# Tuning an antibody against a Staphylococcus eL8-family protein

The target is a Staphylococcus protein containing a ribosomal protein eL8/eL30/eS12/Gadd45 domain. The site spans helices and neighboring loops, where nonpolar patches lie among charged side chains.

Target sequence: MTKEQIFNFLGLAMRARKVKVGESVLISEIKKRNIKLVILSTDASDNAKKNIKNKCDTYHVPFRVFGTRVELGQSLGKEERVNVGVTDSGFSKKLMSMIDEYCKE

Starting antibody Fv: VH: EVQLVQSGAEVKKPGSSVKVSCKASGGIFSDYTYSWVRQAPGQGLEWMGAIFFALGKINYAQKFQGRVTITADESTSTAYMELSSLRSEDTAVYYCARNGKNSDLLAYWGQGTLVTVSS VL: NFMLTQPHSVSESPGKTVTISCTRSSGKIEHYNIQWYQQRPGSAPTTVIYEDDKRPSGVPDRFSGSIDSSSNSASLTISGLKTEDEADYYCQSFDYDILISIFGGGTKLTVL

Numbering runs sequentially along each chain. Antibody residues are labeled heavy or light, and all others belong to the target. Every structure and outcome here comes from prediction, not measurement.

At the start, heavy A54 and L55 cover a patch formed by target L12, R15, A16 and R17, while heavy S103 hydrogen-bonds to target D88. The light chain meets target F9 and the stretch from D88 to S97. Each trial mutates the incumbent, the best design so far.

## Trial 1: light H31->Y

With light H31->Y assessed, the binder is predicted to outperform the starting design. In CDR-L1, histidine rests against target S97. Tyrosine keeps that contact, lies against target K94 and hydrogen-bonds to E101, so its longer reach probably helps. Nearby, light D97 gains contact with target F9, while light Y32 loses its hydrogen bond to target K94. The mutation carries forward.

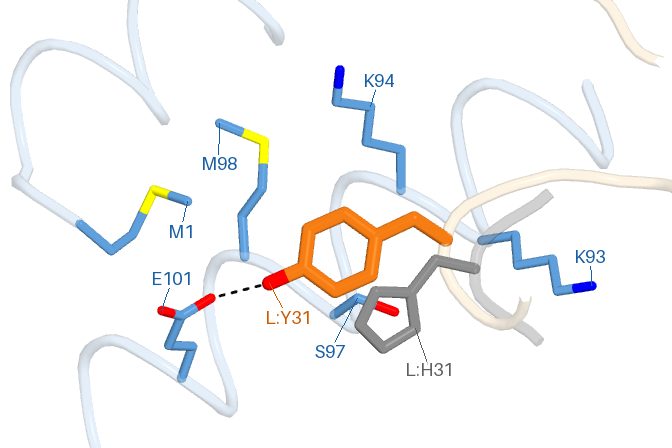
Light H31->Y near target K94, S97 and E101, with the old side chain gray, the new one orange and target residues blue. Here and below, any dashes link polar atoms that lie close in one sampled model; a bond that most other predictions lack is treated as absent in the text.

## Trial 2: heavy S103->R, light D97->Q

With heavy S103->R and light D97->Q, predicted binding weakens sharply. The CDR-H3 serine hydrogen-bonds to target D88, and the CDR-L3 aspartate forms a salt bridge with target K94. The variant cannot be placed reliably, so crowding by arginine and loss of the charge pair are only possible explanations. The incumbent stays.

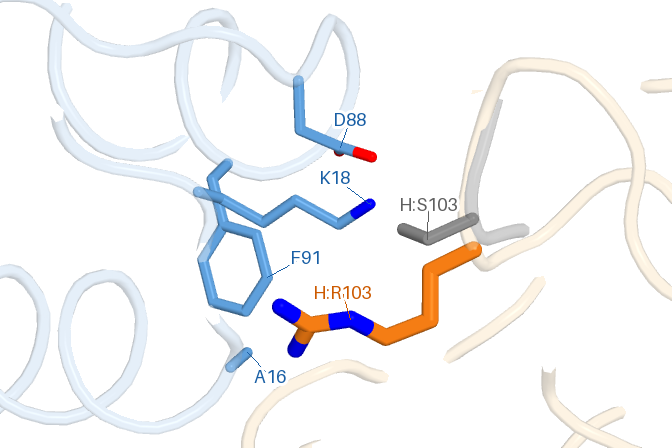
Heavy S103->R, overlaid on the earlier design's pose, near target K18 and D88.

## Trial 3: heavy L55->F

In our computational screen, heavy L55->F is predicted to weaken binding. This CDR-H2 leucine nestles against target L12, R15 and A16. Phenylalanine loses target R15, and neighboring heavy A54 loses target R17. A rigid ring seems to fit this patch less well, and leucine stays.

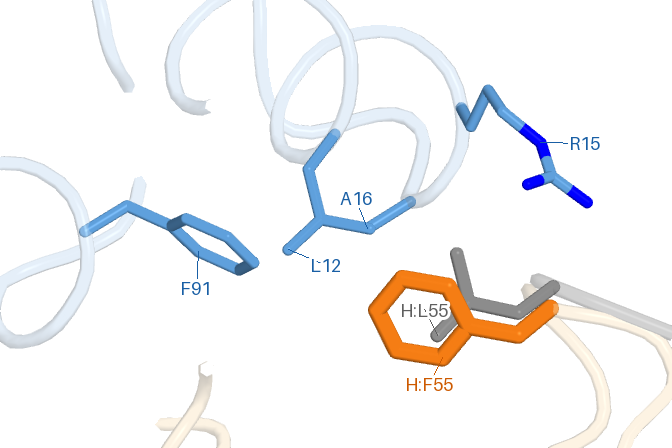
Heavy L55->F beside target L12, R15 and A16.

## Trial 4: light E30->G, light Y96->T

As for light E30->G and Y96->T, the binder ends up binding better in the model. The CDR-L1 glutamate only grazes the target, whereas glycine makes a backbone hydrogen bond to target S97. In CDR-L3, threonine keeps tyrosine's packing against target F9, G90 and F91 but gives up the hydrogen bond to D88.

Heavy S103 also loses a hydrogen bond to target D88, and light D97 leaves target F9, but heavy N102 now engages target K18, T87 and S89. The gain may reflect this wider resettling, and neither mutation can be credited alone. Both carry forward.

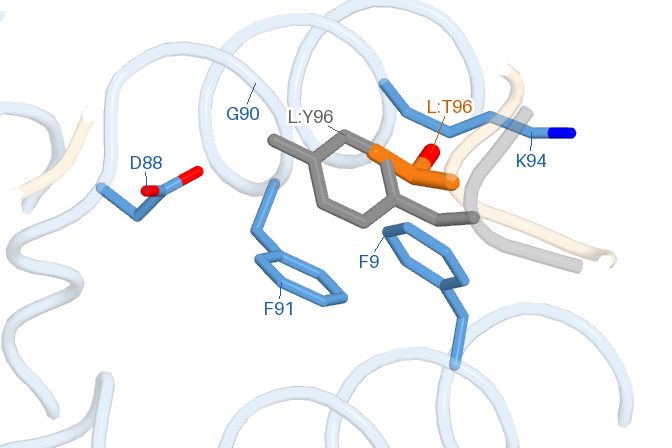
Light Y96->T among target F9, D88, G90 and F91.

## Trial 5: heavy S103->G, light Y32->R, light D52->S

A note on heavy S103->G with light Y32->R and D52->S: predicted binding goes down steeply. In the incumbent, heavy S103 bonds through backbone to target D88, light Y32 engages target K93 and K94, and light D52 pairs with target K93. No dependable pose emerges, but adding positive charge and removing negative charge beside these lysines is plausibly costly. All are discarded.

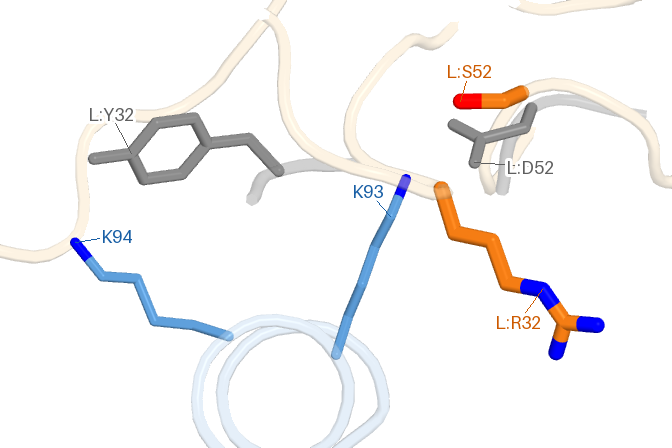
Light Y32->R and D52->S, overlaid on the earlier design's pose, beside target K93 and K94.

## Trial 6: light T96->D

The computed binding verdict on light T96->D: much worsened. Aspartate still touches target F9 and gains a salt bridge to K94, but loses G90 and F91. Light D97 also stops packing against target K94. A charge pair apparently cannot repay the lost cover on this nonpolar patch, so threonine stays.

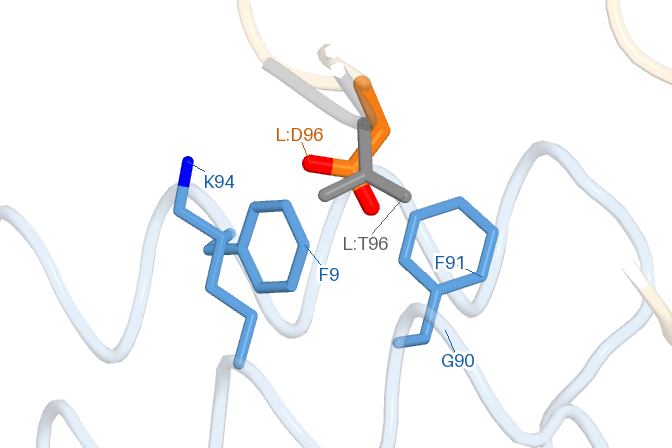
Light T96->D near target F9, G90, F91 and K94.

## Trial 7: light N33->F, light T96->Y

With light N33->F and T96->Y assessed, the binder is predicted to perform like the incumbent. In CDR-L1, phenylalanine trades a hydrogen bond to target S89 for packing against S89, G90 and K93. Tyrosine restores its bond to target D88. Meanwhile, light Y32, E51 and D97 each give up some contact, so gains and losses may cancel. Neither mutation is kept.

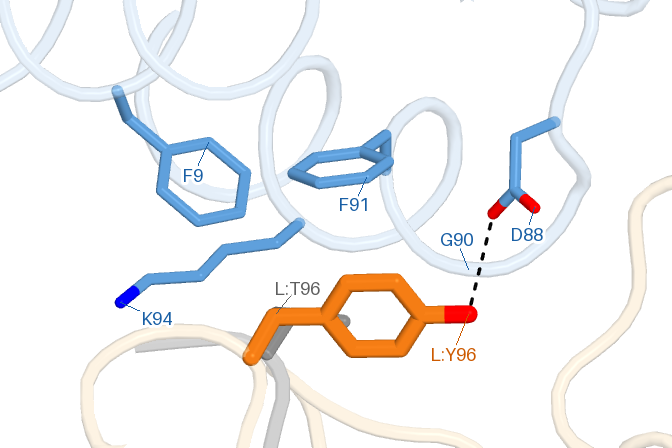
Light T96->Y beside target F9, D88, G90 and F91.

## Trial 8: light G30->Y, light Y32->R

With light G30->Y and Y32->R, modeled binding weakens greatly. The glycine bonds through backbone to target S97, and the original tyrosine lies against target K94. The new contacts are uncertain, though added bulk could distort CDR-L1 and arginine could repel the target's lysines. The incumbent stands.

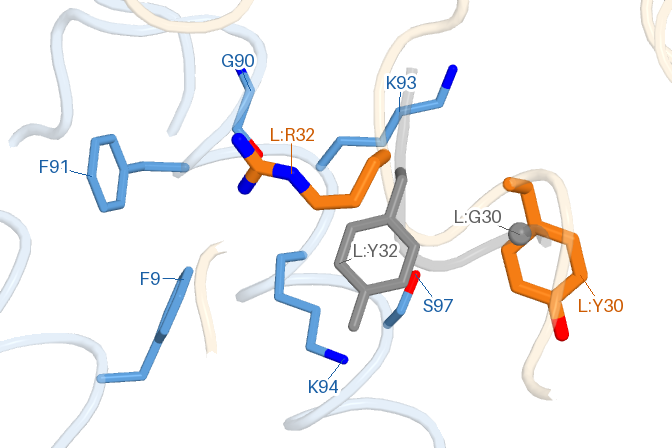
Light Y32->R and G30->Y near target K93, K94 and S97.

## Trial 9: heavy G100->L

In our computational screen, heavy G100->L is predicted to leave binding about unchanged. Neither residue makes lasting contact with the target from this CDR-H3 position, which probably explains the indifference. Glycine stays.

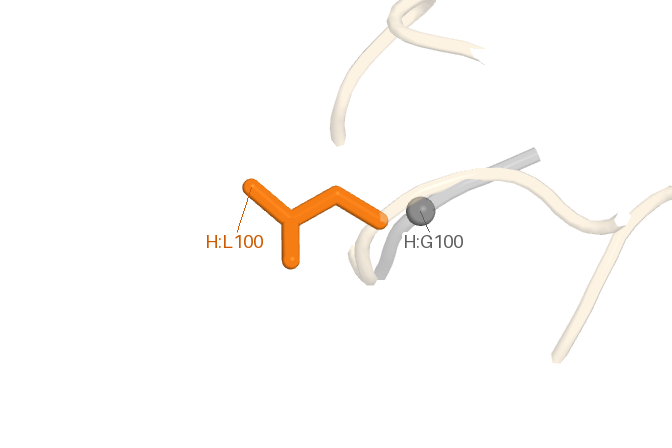
Heavy G100->L, with no target residue close enough to draw.

## Trial 10: heavy N102->S, light E51->D

As for heavy N102->S and light E51->D, the binder is expected to end up binding worse. The CDR-H3 asparagine hydrogen-bonds to target K18, rests on T87 and pairs backbones with S89. Serine only hydrogen-bonds to target S89. In CDR-L2, aspartate keeps glutamate's bond to target S89 but loses its packing.

Heavy S103 regains a bond to target D88, but heavy D104 now sits near that same acid. Shorter reach and repulsion may both contribute, and the pair is dropped.

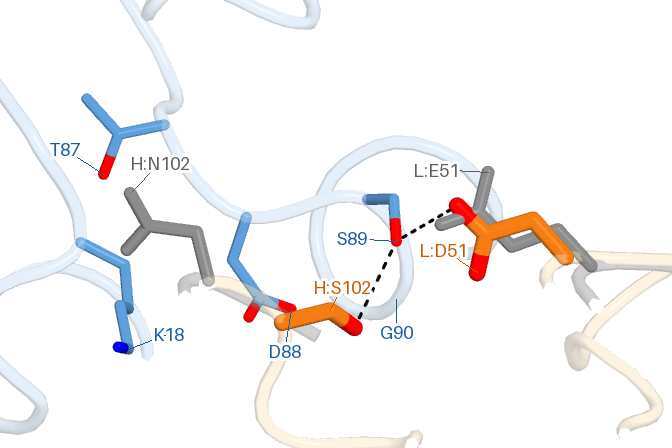
Heavy N102->S and light E51->D around target K18, T87, D88 and S89.

## Trial 11: heavy F53->Y, heavy N102->Q, light D52->E

A note on heavy F53->Y and N102->Q with light D52->E: computed binding goes down. Heavy F53 only brushes target R17, and tyrosine finds no stable contact. Light E52 preserves the salt bridge to target K93. Heavy Q102 keeps the backbone pairing with target S89 but swaps K18 and T87 for N34 and K36. That redirection may be the cost, though the trial does not isolate it. None is kept.

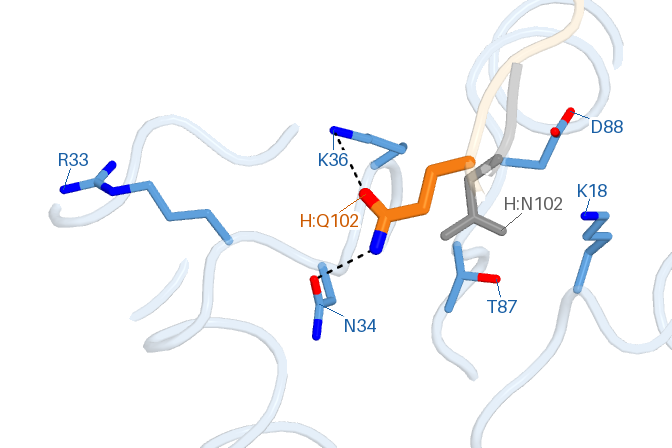
Heavy N102->Q among target K18, N34, K36 and T87.

## Trial 12: heavy L55->Q, light G30->S, light D97->R

The predicted binding verdict on heavy L55->Q with light G30->S and D97->R: greatly worsened. The variant has no trustworthy placement. Judging from the incumbent, glutamine brings a polar group to the packing at target R15 and A16, serine may alter the backbone near target S97, and arginine reverses the charge facing target K94. The incumbent remains.

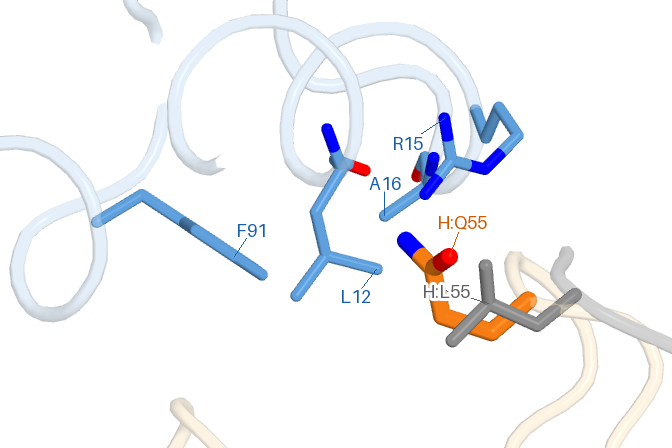
Heavy L55->Q, overlaid on the earlier design's pose, near target L12, R15 and A16.

## Trial 13: heavy A54->Y, heavy D104->Q

With heavy A54->Y and D104->Q assessed, the binder is predicted to fall far short of the incumbent. The CDR-H2 alanine sits against target A16 and R17, while the CDR-H3 aspartate only skims target S89 and G90. Tyrosine may be too large for alanine's space, but without a reliable pose the cause stays open. Both are rejected.

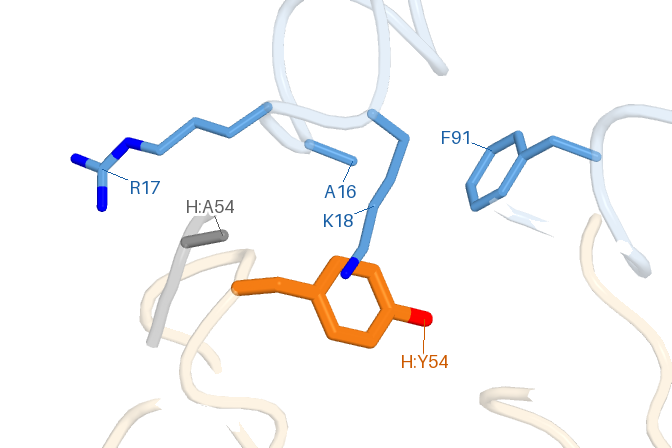
Heavy A54->Y beside target A16, R17 and K18.

## Trial 14: light Y31->W, light T96->Y, light D97->L

With light Y31->W, T96->Y and D97->L, predicted binding improves. Tryptophan keeps contact with target K94 but lets go of S97 and E101. Light Y96 covers target F9, G90 and F91 and adds packing and a hydrogen bond at D88. Leucine exchanges the salt bridge with target K94 for contact with F9.

Light K28, G30 and Y32 also lose polar links, to target E101, S97 and K94 respectively. Better nonpolar cover around target F9 may outweigh these losses, though no single mutation can claim the gain. All three carry forward.

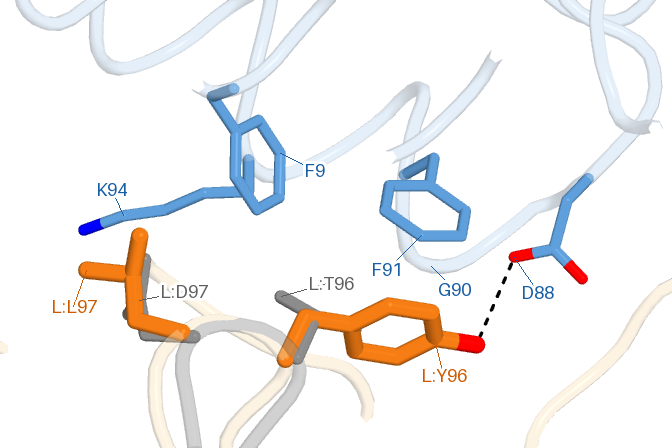
Light T96->Y and D97->L around target F9, D88, F91 and K94.

## Trial 15: heavy N102->Q, light E51->Y, light D52->E

In our computational screen, heavy N102->Q with light E51->Y and D52->E is predicted to weaken binding severely. The original residues hold target K18, T87, S89 and K93, and the variant settles into no convincing pose. Trial 11 shares two of these mutations with a milder loss, hinting that tyrosine crowds target S89, but the designs differ elsewhere too. The incumbent stays.

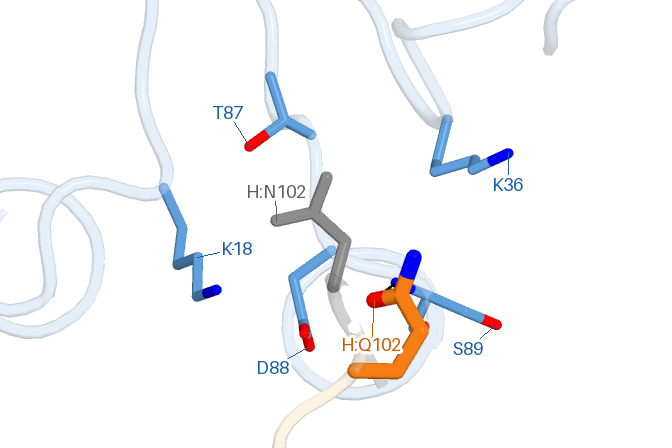
Heavy N102->Q near target K18, T87 and S89.

## The resulting design

The best of the series comes from trial 14. It has a confidently modeled interface and is predicted to bind far better than the start, from which it differs by light E30->G, H31->W and D97->L.

Final sequence: VH: EVQLVQSGAEVKKPGSSVKVSCKASGGIFSDYTYSWVRQAPGQGLEWMGAIFFALGKINYAQKFQGRVTITADESTSTAYMELSSLRSEDTAVYYCARNGKNSDLLAYWGQGTLVTVSS VL: NFMLTQPHSVSESPGKTVTISCTRSSGKIGWYNIQWYQQRPGSAPTTVIYEDDKRPSGVPDRFSGSIDSSSNSASLTISGLKTEDEADYYCQSFDYLILISIFGGGTKLTVL

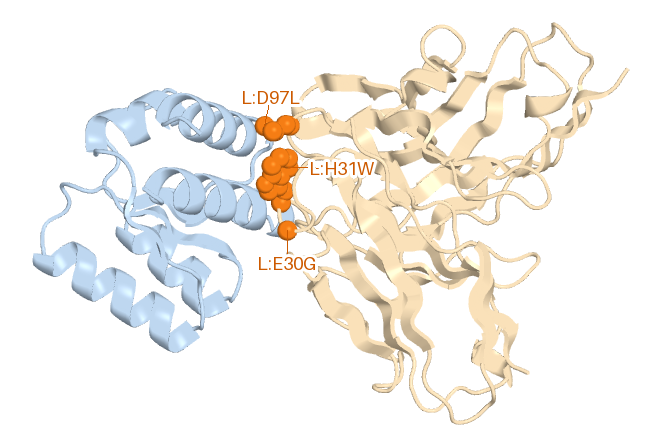
The final complex, with the target pale blue, the binder pale orange and side chains that differ from the start as orange spheres.

## What this target wants

The predictions favor uncharged cover over target F9, G90 and F91. Tyrosine or threonine serves at light 96, and the best design pairs tyrosine there with leucine at light 97. Along the target's K93 to S97 stretch, that design uses glycine at light 30, large aromatics at light 31 and 32, and an acid at light 52.

Around target K18 and T87 to S89, the predictions favor hydrogen-bonding partners of suitable reach: heavy N102 and S103, with light N33 and E51. Near target A16, they favor compact nonpolar packing from heavy A54 and L55.

The clearest things to avoid are aspartate at light 96 and phenylalanine at heavy 55, each tested alone. Arginine facing the target's lysines, bulky rings at heavy 54 or light 51, and replacements for heavy N102 also look unfavorable in the predictions, though that evidence comes only from combined mutations.